Interviewer: The target is 2-C-methyl-D-erythritol 4-phosphate cytidylyltransferase from Actinobacillus pleuropneumoniae serotype 7: MTRKIIAVIPASGVGSRMQAGLPKQYLKLQNKTILEHTLEIFLAHPDIEKIVVAVAETDPFYPQVALLDSPKIQIVFGGETRAHSVFNALQVIEDDSWVLVHDAARPCLKRSDLDKLLQSDAKHGAILATPAIDTMKRADGDKIMHTEDRSTLWHALTPQFFPTHLLKQALISAFEKNLTVTDEASAMEFSGYQPRLIAGRSDNLKITRPEDLALAEFYLTQNTEK

The starting design is an 89-residue minibinder: GVDLDLDAFEARLQAEGADKDAGPFFFVDDDGDDWAIFMIRFKDNPDKRYLVAWDLDTLEALAFSRGEEIDSARAKDEDELLDFILSLR

The two are predicted to dock like this:
């Protein structure tokens, strides 16, 4: 009846102090790991058939996350970069499906944003994104070259939603050309496709610094208060 | 960097009237800095929750409330970190 949709969660990042602490996806906010918060929106969605989570081969923590035992979740080992981890996950996904690729460190995704993305009919895929609000500068080192026309600029978010076979081919081509893939959309762009932008919420932040942890924890508190 | 015994430091926090809400834990940011993260309430004002982050490389301590940075200081060791946390009270 409908297209098969599989979520892909690259979660193979490791810190420089693995012996002293946890990779960020295993930090707990509101009594659940960041990874668990991220997975729950996909596990609860009726249109998502399964989730493939890529973890580092050396990761000793994922066996302790009970949610990963779900029959909907398949674990694979990631690669040297985020893009290689996504590629490894795609190898266990059939070509005649669609994939949602979502950062493990974005635990605040709302169901309404996911639904907007899934309702897209763009044949070459789509991503969540937010329009640039602040004035954007093009720099040369630490000097301003000029102000960009921000009306055409967007911040890329995840999930990013693509036909599986197209994304596989785009990643293979980018790797063969030694191109730097920063997100799935960039691989598609290198292959000549123009994925669609779907406006999403700005609270779908990626946790990269302590201030992001504080903000994500606050957002997750708002979800659990009565 | 600085080595931190999280369990021993937590006991010191509790002795001063601060309870953890979650953590403590270590976190590596995308710039590669190692942080110790504490989520704290004070027993005499339990409605206020704080996230405190201590950069183990630069020794910068940051405090957040309701998602906003509310204070920062350099804390050269556990004693100065404790003083910083207690100052949030």
């Amino acid at each position: 009846m409908t297209r098969k949709i599989i979520a892909v969660i690259p979660a193979s990042g490791v810190g420089s102090r693995m012996q002293a602490g946890l990779p960020k996806q295993y930090l707990k906010l509101q009594n659940k790991t960041i990874l668990e918060h991220t997975l729950e929106i996909f596990l609860a969605h009726p249109d998502i058939e399964k989730i493939v989570v890529a973890v580092a081969e050396t990761d000793p923590f994922y066996p302790q996350v009970a949610l990963l035992d779900s029959p909907k979740i398949q674990i694979v080992f990631g690669g040297e970069t985020r893009a290689h981890s996504v590629f490894n996950a795609l190898q266990v996904i059939e070509d005649d499906s669609w994939v949602l690729v979502h950062d493990a460190a974005r635990p605040c995704l709302k169901r309404s944003d996911l639904d907007k993305l899934l309702q897209s009919d763009a044949k070459h895929g789509a991503i969540l994104a937010t329009p640039a609000i602040d004035t954007m500068k093009r720099a040369d080192g630490d000097k301003i070259m000029h102000t960009e026309d921000r009306s055409t600029l967007w911040h890329a978010l995840t999930p990013q939603f693509f036909p599986t076979h197209l994304l596989k081919q785009a990643l293979i081509s980018a790797f063969e050309k030694n191109l730097t893939v920063t997100d799935e959309a960039s691989a598609m762009e290198f292959s000549g496709y123009q994925p669609r932008l779907i406006a999403g919420r700005s609270d779908n932040l990626k946790i990269t610094r302590p201030e992001d942890l504080a903000l994500a924890e606050f957002y997750l508190t708002q979800n659990t208060e009565k | 960097g600085v080595d931190l015994d999280l369990d021993a430091f937590e006991a010191r926090l509790q002795a001063e009237g601060a309870d953890k809400d979650a953590g403590p834990f270590f976190f590596v940011d995308d710039d590669g800095d190692d942080w110790a993260i504490f989520m704290i309430r004070f027993k005499d004002n339990p409605d206020k929750r704080y996230l405190v982050a201590w950069d183990l490389d630069t020794l910068e301590a940051l405090a957040f409330s309701r998602g906003e940075e509310i204070d920062s200081a350099r804390a050269k060791d556990e004693d100065e970190l404790l003083d910083f946390i207690l100052s949030l009270r």

Where do they meet?

Designer: The binder's strands cover a nonpolar patch around target Leu27, Pro210, Leu213 and Ala214, while binder Asp29, Asp30 and Asp31 pair with target Lys24 or Arg209. All structures and changes in binding here are computed, not measured. Each design builds on the incumbent, the best so far.

Interviewer: What does D30Q/M39L/G67W do to the binder?

Designer: Predicted affinity decreases sharply. The binder sits differently, with loop residue Trp67 against target Lys24 and Thr208. Gln30 loses Asp30's salt bridge and backbone hydrogen bond to those residues.

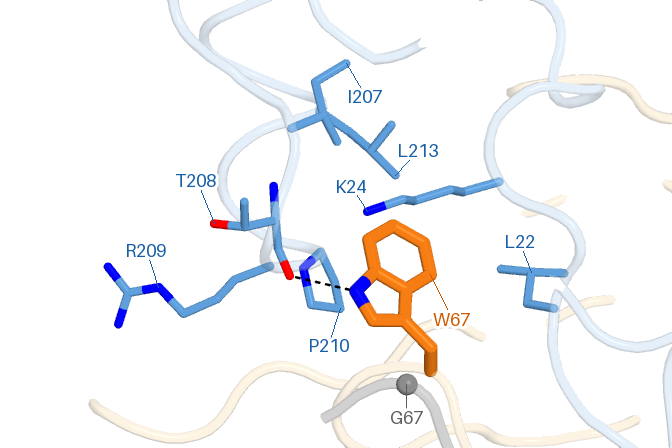
G67W near target Lys24, Thr208 and Pro210, with the old binder overlaid on the new pose; the old side chain is gray, the new orange and the target blue. Here and below, any dashes link polar atoms that lie close in one sampled model; only those that persist from model to model count as bonds in the text.

Interviewer: And F25W/D31E/G32N?

Designer: It is expected to be a much weaker binder. Binder Phe25 originally touches target Leu27, and Asp31 pairs with target Arg209. The variant cannot be placed reliably, leaving the cause unclear.

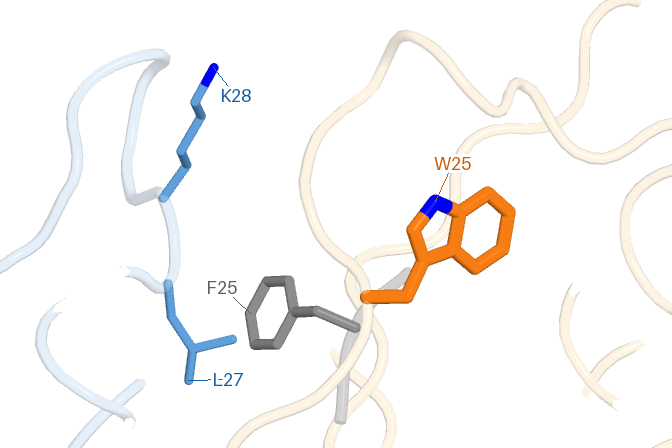
F25W with target Leu27 and Lys28.

Interviewer: What about M39W/F64Y?

Designer: The pair is predicted to be very damaging. Binder Trp39 gains a hydrogen bond to target Glu217, and Tyr64 keeps phenylalanine's partners. However, binder Phe27 loses target Ile207 and binder Ile37 loses target Leu213, suggesting disturbed nonpolar packing.

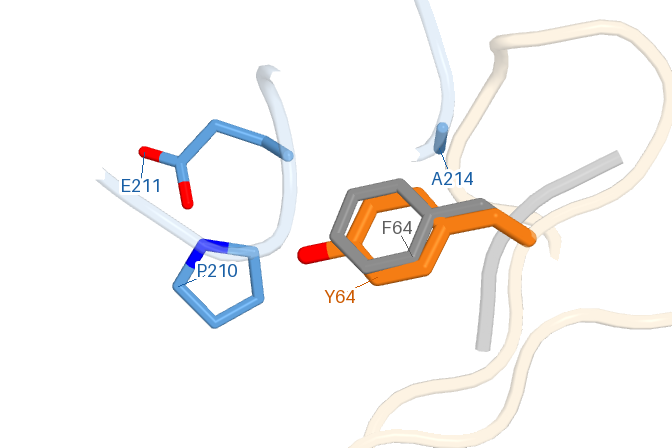
F64Y with target Pro210, Glu211 and Ala214.

Interviewer: How does W35F/M39Q/R66W fare?

Designer: It is predicted to diminish binding greatly. In the incumbent, Trp35 rests on target Pro210 and Arg66 on target Phe218. No dependable arrangement emerges to show what their replacements do.

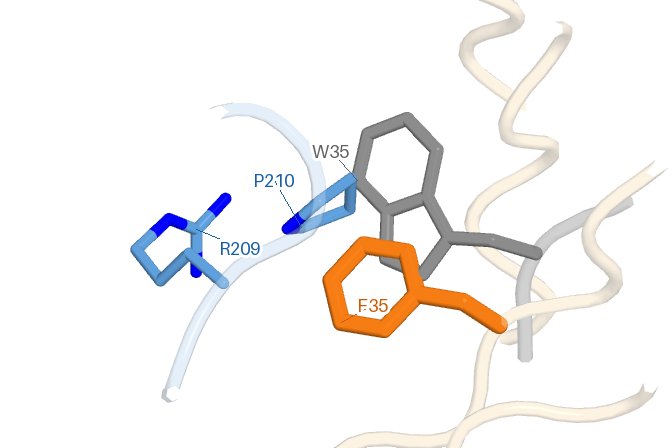
W35F with target Arg209 and Pro210.

Interviewer: And V28N/D31E/G67W?

Designer: Predicted affinity decreases steeply, and the binder's placement is uncertain. Binder Val28 and Gly67 only graze the target beforehand, whereas Asp31 makes a salt bridge, but blame cannot be assigned.

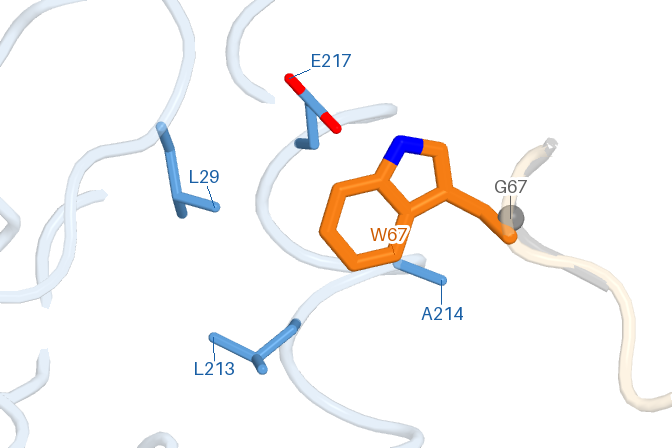
G67W near target Leu213, Ala214 and Glu217, with the old binder overlaid on the new pose.

Interviewer: What happens with F25Q/M39W/R66D?

Designer: It is predicted to boost binding and becomes the incumbent. On the first strand, Gln25 keeps contact with target Leu27 and adds a hydrogen bond to the backbone of target Lys28. On the second, Trp39 lies against target Leu29 and Glu217, which methionine hardly reaches. Asp66, like arginine, touches target Phe218. The larger ring at 39 may help, although M39W/F64Y shows it is no guarantee.

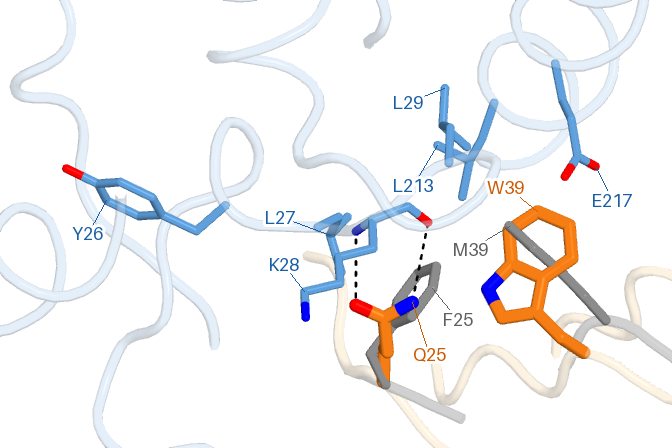
M39W and F25Q with target Leu27, Lys28, Leu29 and Glu217.

Interviewer: From there, D30E/W35M/R49H?

Designer: That is predicted to be strongly deleterious. Binder Glu30 pairs with target Arg209 instead of Lys24, and binder Asp29 loses its own bridge to that arginine. The extra methylene may misalign the acidic cluster. Met35 still touches target Pro210, while His49 replaces a salt bridge to target Glu217 with a hydrogen bond and packing.

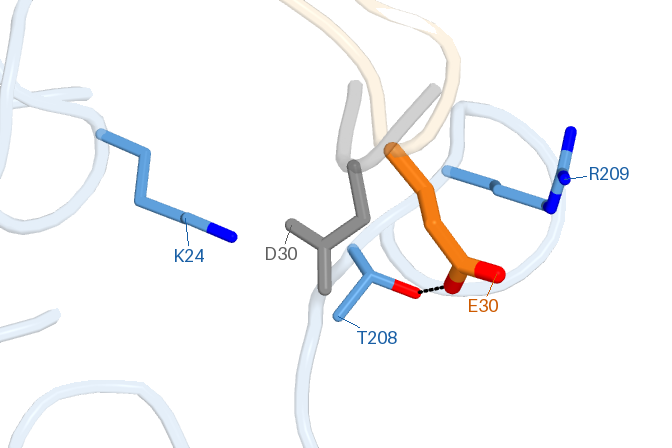
D30E with target Lys24, Thr208 and Arg209.

Interviewer: What of F27V/G32W/D34Y?

Designer: A far weaker binder is expected. Val27 retains target Lys24 and Leu27 but loses phenylalanine's reach across target Ile207 through Pro210. The binder shifts, with Trp32 covering part of that stretch, and Tyr34 gives up aspartate's salt bridge to target Arg17. Losing both ring and charge plausibly hurts.

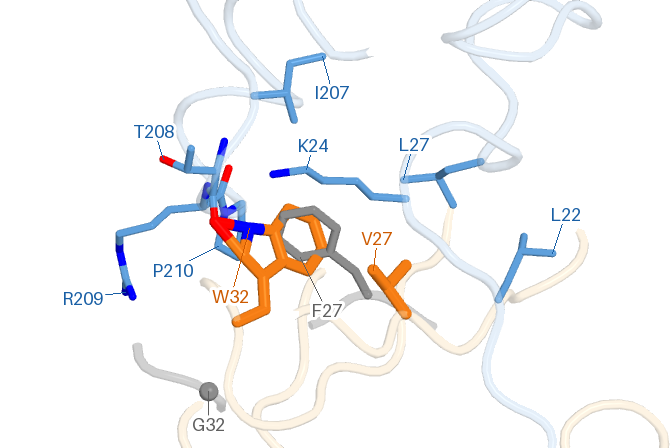
F27V and G32W with target Lys24, Leu27 and Ile207 through Pro210.

Interviewer: And L4I/V28E?

Designer: Predicted affinity increases slightly, making this the incumbent. Where valine simply touches target Ser16, Glu28 hydrogen-bonds to its side chain and backbone and reaches target Gly15. A carboxylate probably suits this loop's hydrogen-bond donors. Binder position 4 makes no lasting contact either way, and some contacts elsewhere lapse, including Trp39's with target Leu29.

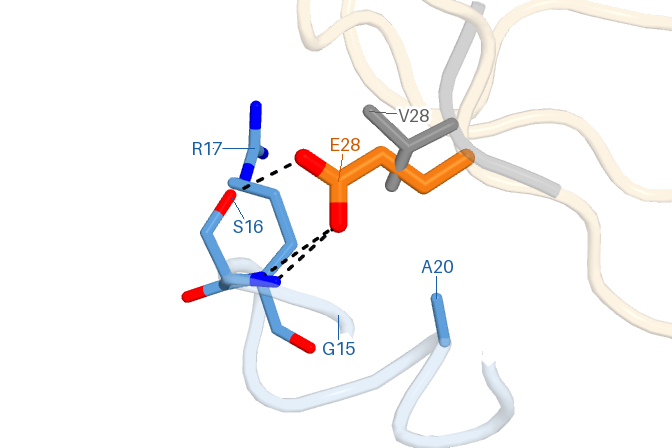
V28E with target Gly15, Ser16 and Arg17.

Interviewer: How about L51M/F64Y?

Designer: It is predicted to be neutral, so the incumbent stays. Met51 extends leucine's contact with target Ala214 to Pro210 and Leu213, while Tyr64 remains on target Glu211 and Ala214. Binder Trp39 loses its hydrogen bond to target Glu217, perhaps offsetting the added packing.

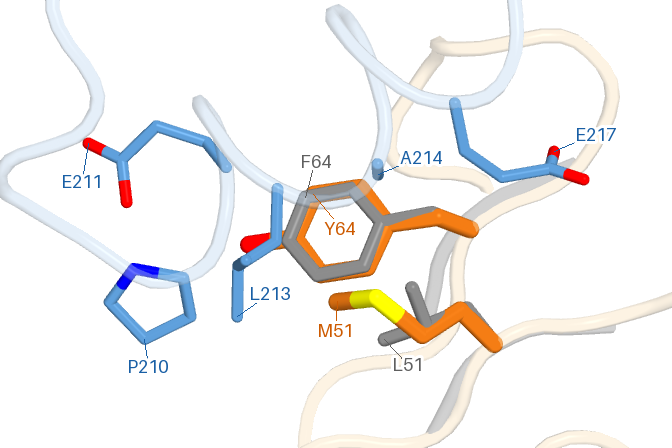
F64Y and L51M with target Pro210, Glu211, Leu213 and Ala214.

Interviewer: What does Q25F/W39F/D66E give?

Designer: It is predicted to be slightly advantageous and is carried forward. Phe25 trades glutamine's contacts with target Lys28 for target Leu213. Phe39 cannot hydrogen-bond to target Glu217 but touches both it and Leu29, while Glu66 stays on target Phe218. Binder Leu51 also regains target Leu213, so fuller nonpolar coverage may explain the gain.

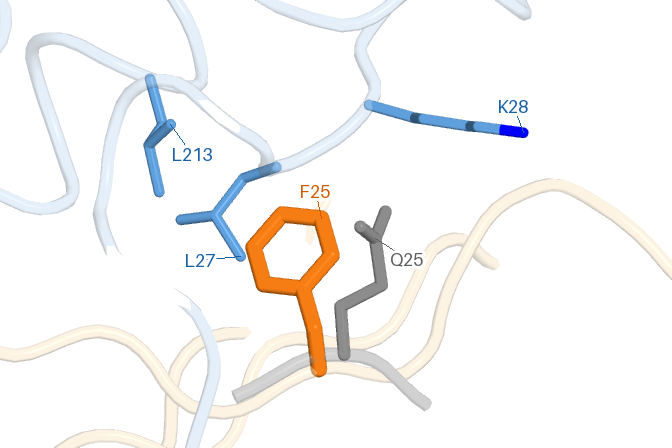
Q25F with target Leu27, Lys28 and Leu213.

Interviewer: And F25Q/W35Y/L51M?

Designer: The set is predicted to be tolerated, without displacing the incumbent. Gln25 exchanges target Leu213 for the Lys28 backbone hydrogen bond, possibly an even trade. Binder Tyr35 and Met51 keep their predecessors' partners.

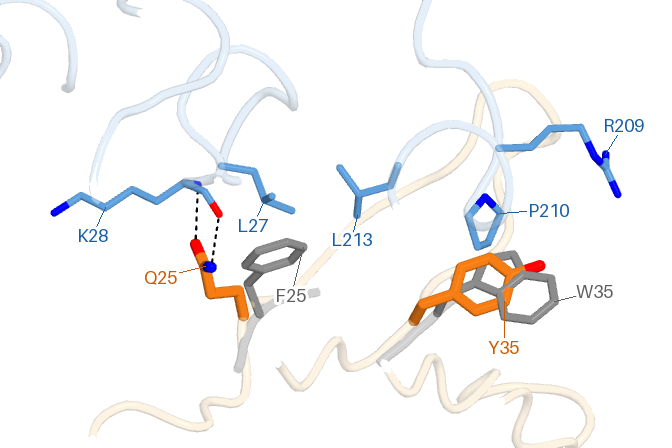
F25Q and W35Y with target Leu27, Lys28 and Pro210.

Interviewer: What about E66D/E68R/L81I?

Designer: Predicted affinity decreases. Asp66 still touches target Phe218, and binder positions 68 and 81 have no stable target contact before or after, so local contacts explain little. Elsewhere, binder Glu28 loses hydrogen bonds to target Ser16 and Arg17, perhaps an indirect cost.

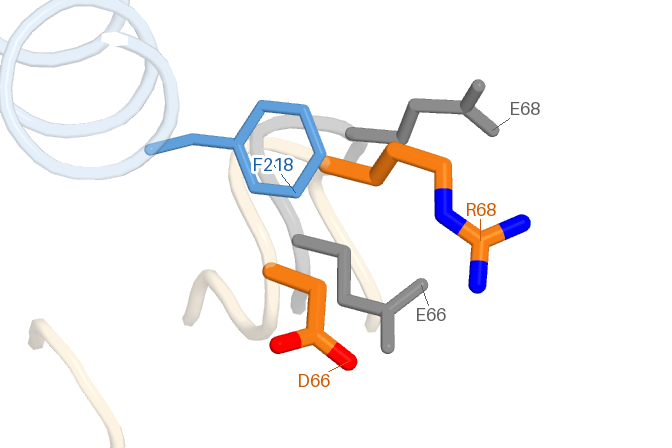
E66D and E68R with target Phe218.

Interviewer: How does F25Q/F26P/F64Y compare?

Designer: It is predicted to be deleterious. Binder Gln25 makes the same trade as before, Tyr64 keeps its partners, and Pro26 touches target Leu22, whereas phenylalanine skims Ala20 and Leu27. Since the other substitutions each appear in neutral designs, suspicion falls on proline, which lacks a backbone NH and often distorts strands.

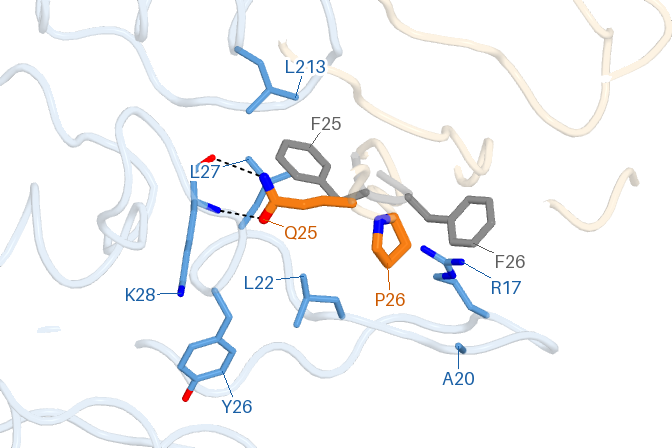
F25Q and F26P with target Ala20, Leu22, Leu27 and Lys28.

Interviewer: And E28V/F39M?

Designer: Restoring these starting residues is predicted to diminish binding substantially. Val28 loses the hydrogen bonds to target Ser16 and Arg17, and Met39 only brushes target Leu29 and Glu217. Binder Asp57 also loses its salt bridge to target Arg17. Either substitution could be responsible.

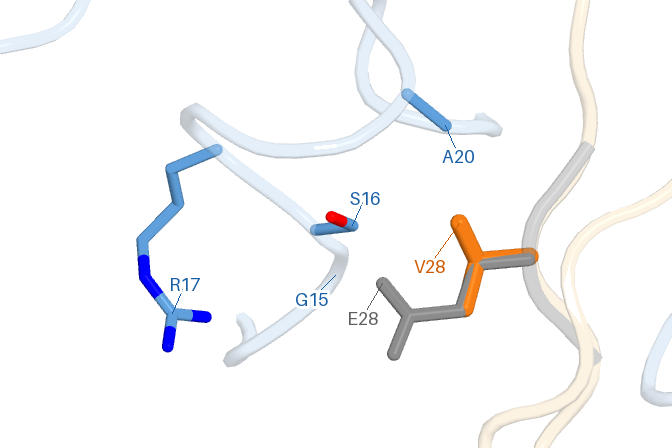
E28V with target Gly15, Ser16 and Arg17.

Interviewer: What happens with F27I/I37F?

Designer: It is expected to bind much more weakly. The incumbent's Phe27 spans target Lys24, Leu27 and Ile207 through Pro210, and its Ile37 meets target Leu213. Swapping them yields no trustworthy placement, so a shape mismatch is only a guess.

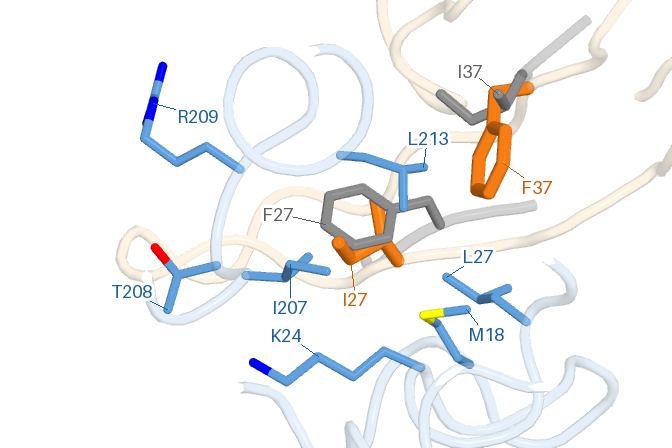
F27I and I37F with target Lys24, Leu27, Ile207 and Leu213.

Interviewer: Which design is best overall?

Designer: The incumbent left by Q25F/W39F/D66E, expected to be a far stronger binder than the start. Its net substitutions are L4I/V28E/M39F/R66E: GVDIDLDAFEARLQAEGADKDAGPFFFEDDDGDDWAIFFIRFKDNPDKRYLVAWDLDTLEALAFSEGEEIDSARAKDEDELLDFILSLR

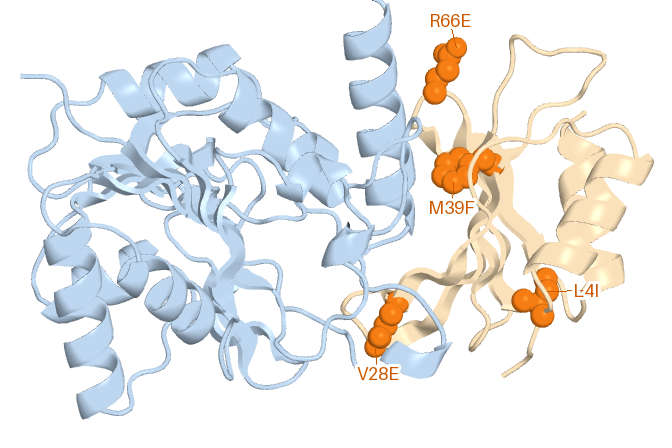
The final complex, with the target pale blue, the binder pale orange and side chains differing from the start as orange spheres.

Interviewer: So what does this target want from a binder?

Designer: The predictions favor a nonpolar sheet face edged with acids, though no substitution is assessed alone. Binder Phe27 sits at the center, supported by Phe25, Trp35, Ile37, Leu51 and Phe64 over target Leu27, Pro210, Leu213 and Ala214. An aromatic ring at binder position 39 appears useful for reaching target Leu29 and Glu217.

At the edge, they favor Glu28 for target Ser16 and Arg17, Asp30 for target Lys24 and Thr208, Asp29 and Asp31 for target Arg209, and Asp34 and Asp57 for target Arg17. Binder positions 25, 35, 51 and 64 accept glutamine, tyrosine, methionine and tyrosine, respectively, in some combinations. The predictions disfavor designs that shrink binder Phe27, alter Asp30 or Asp31, put proline at 26, or replace Gly32 or Gly67 with larger residues.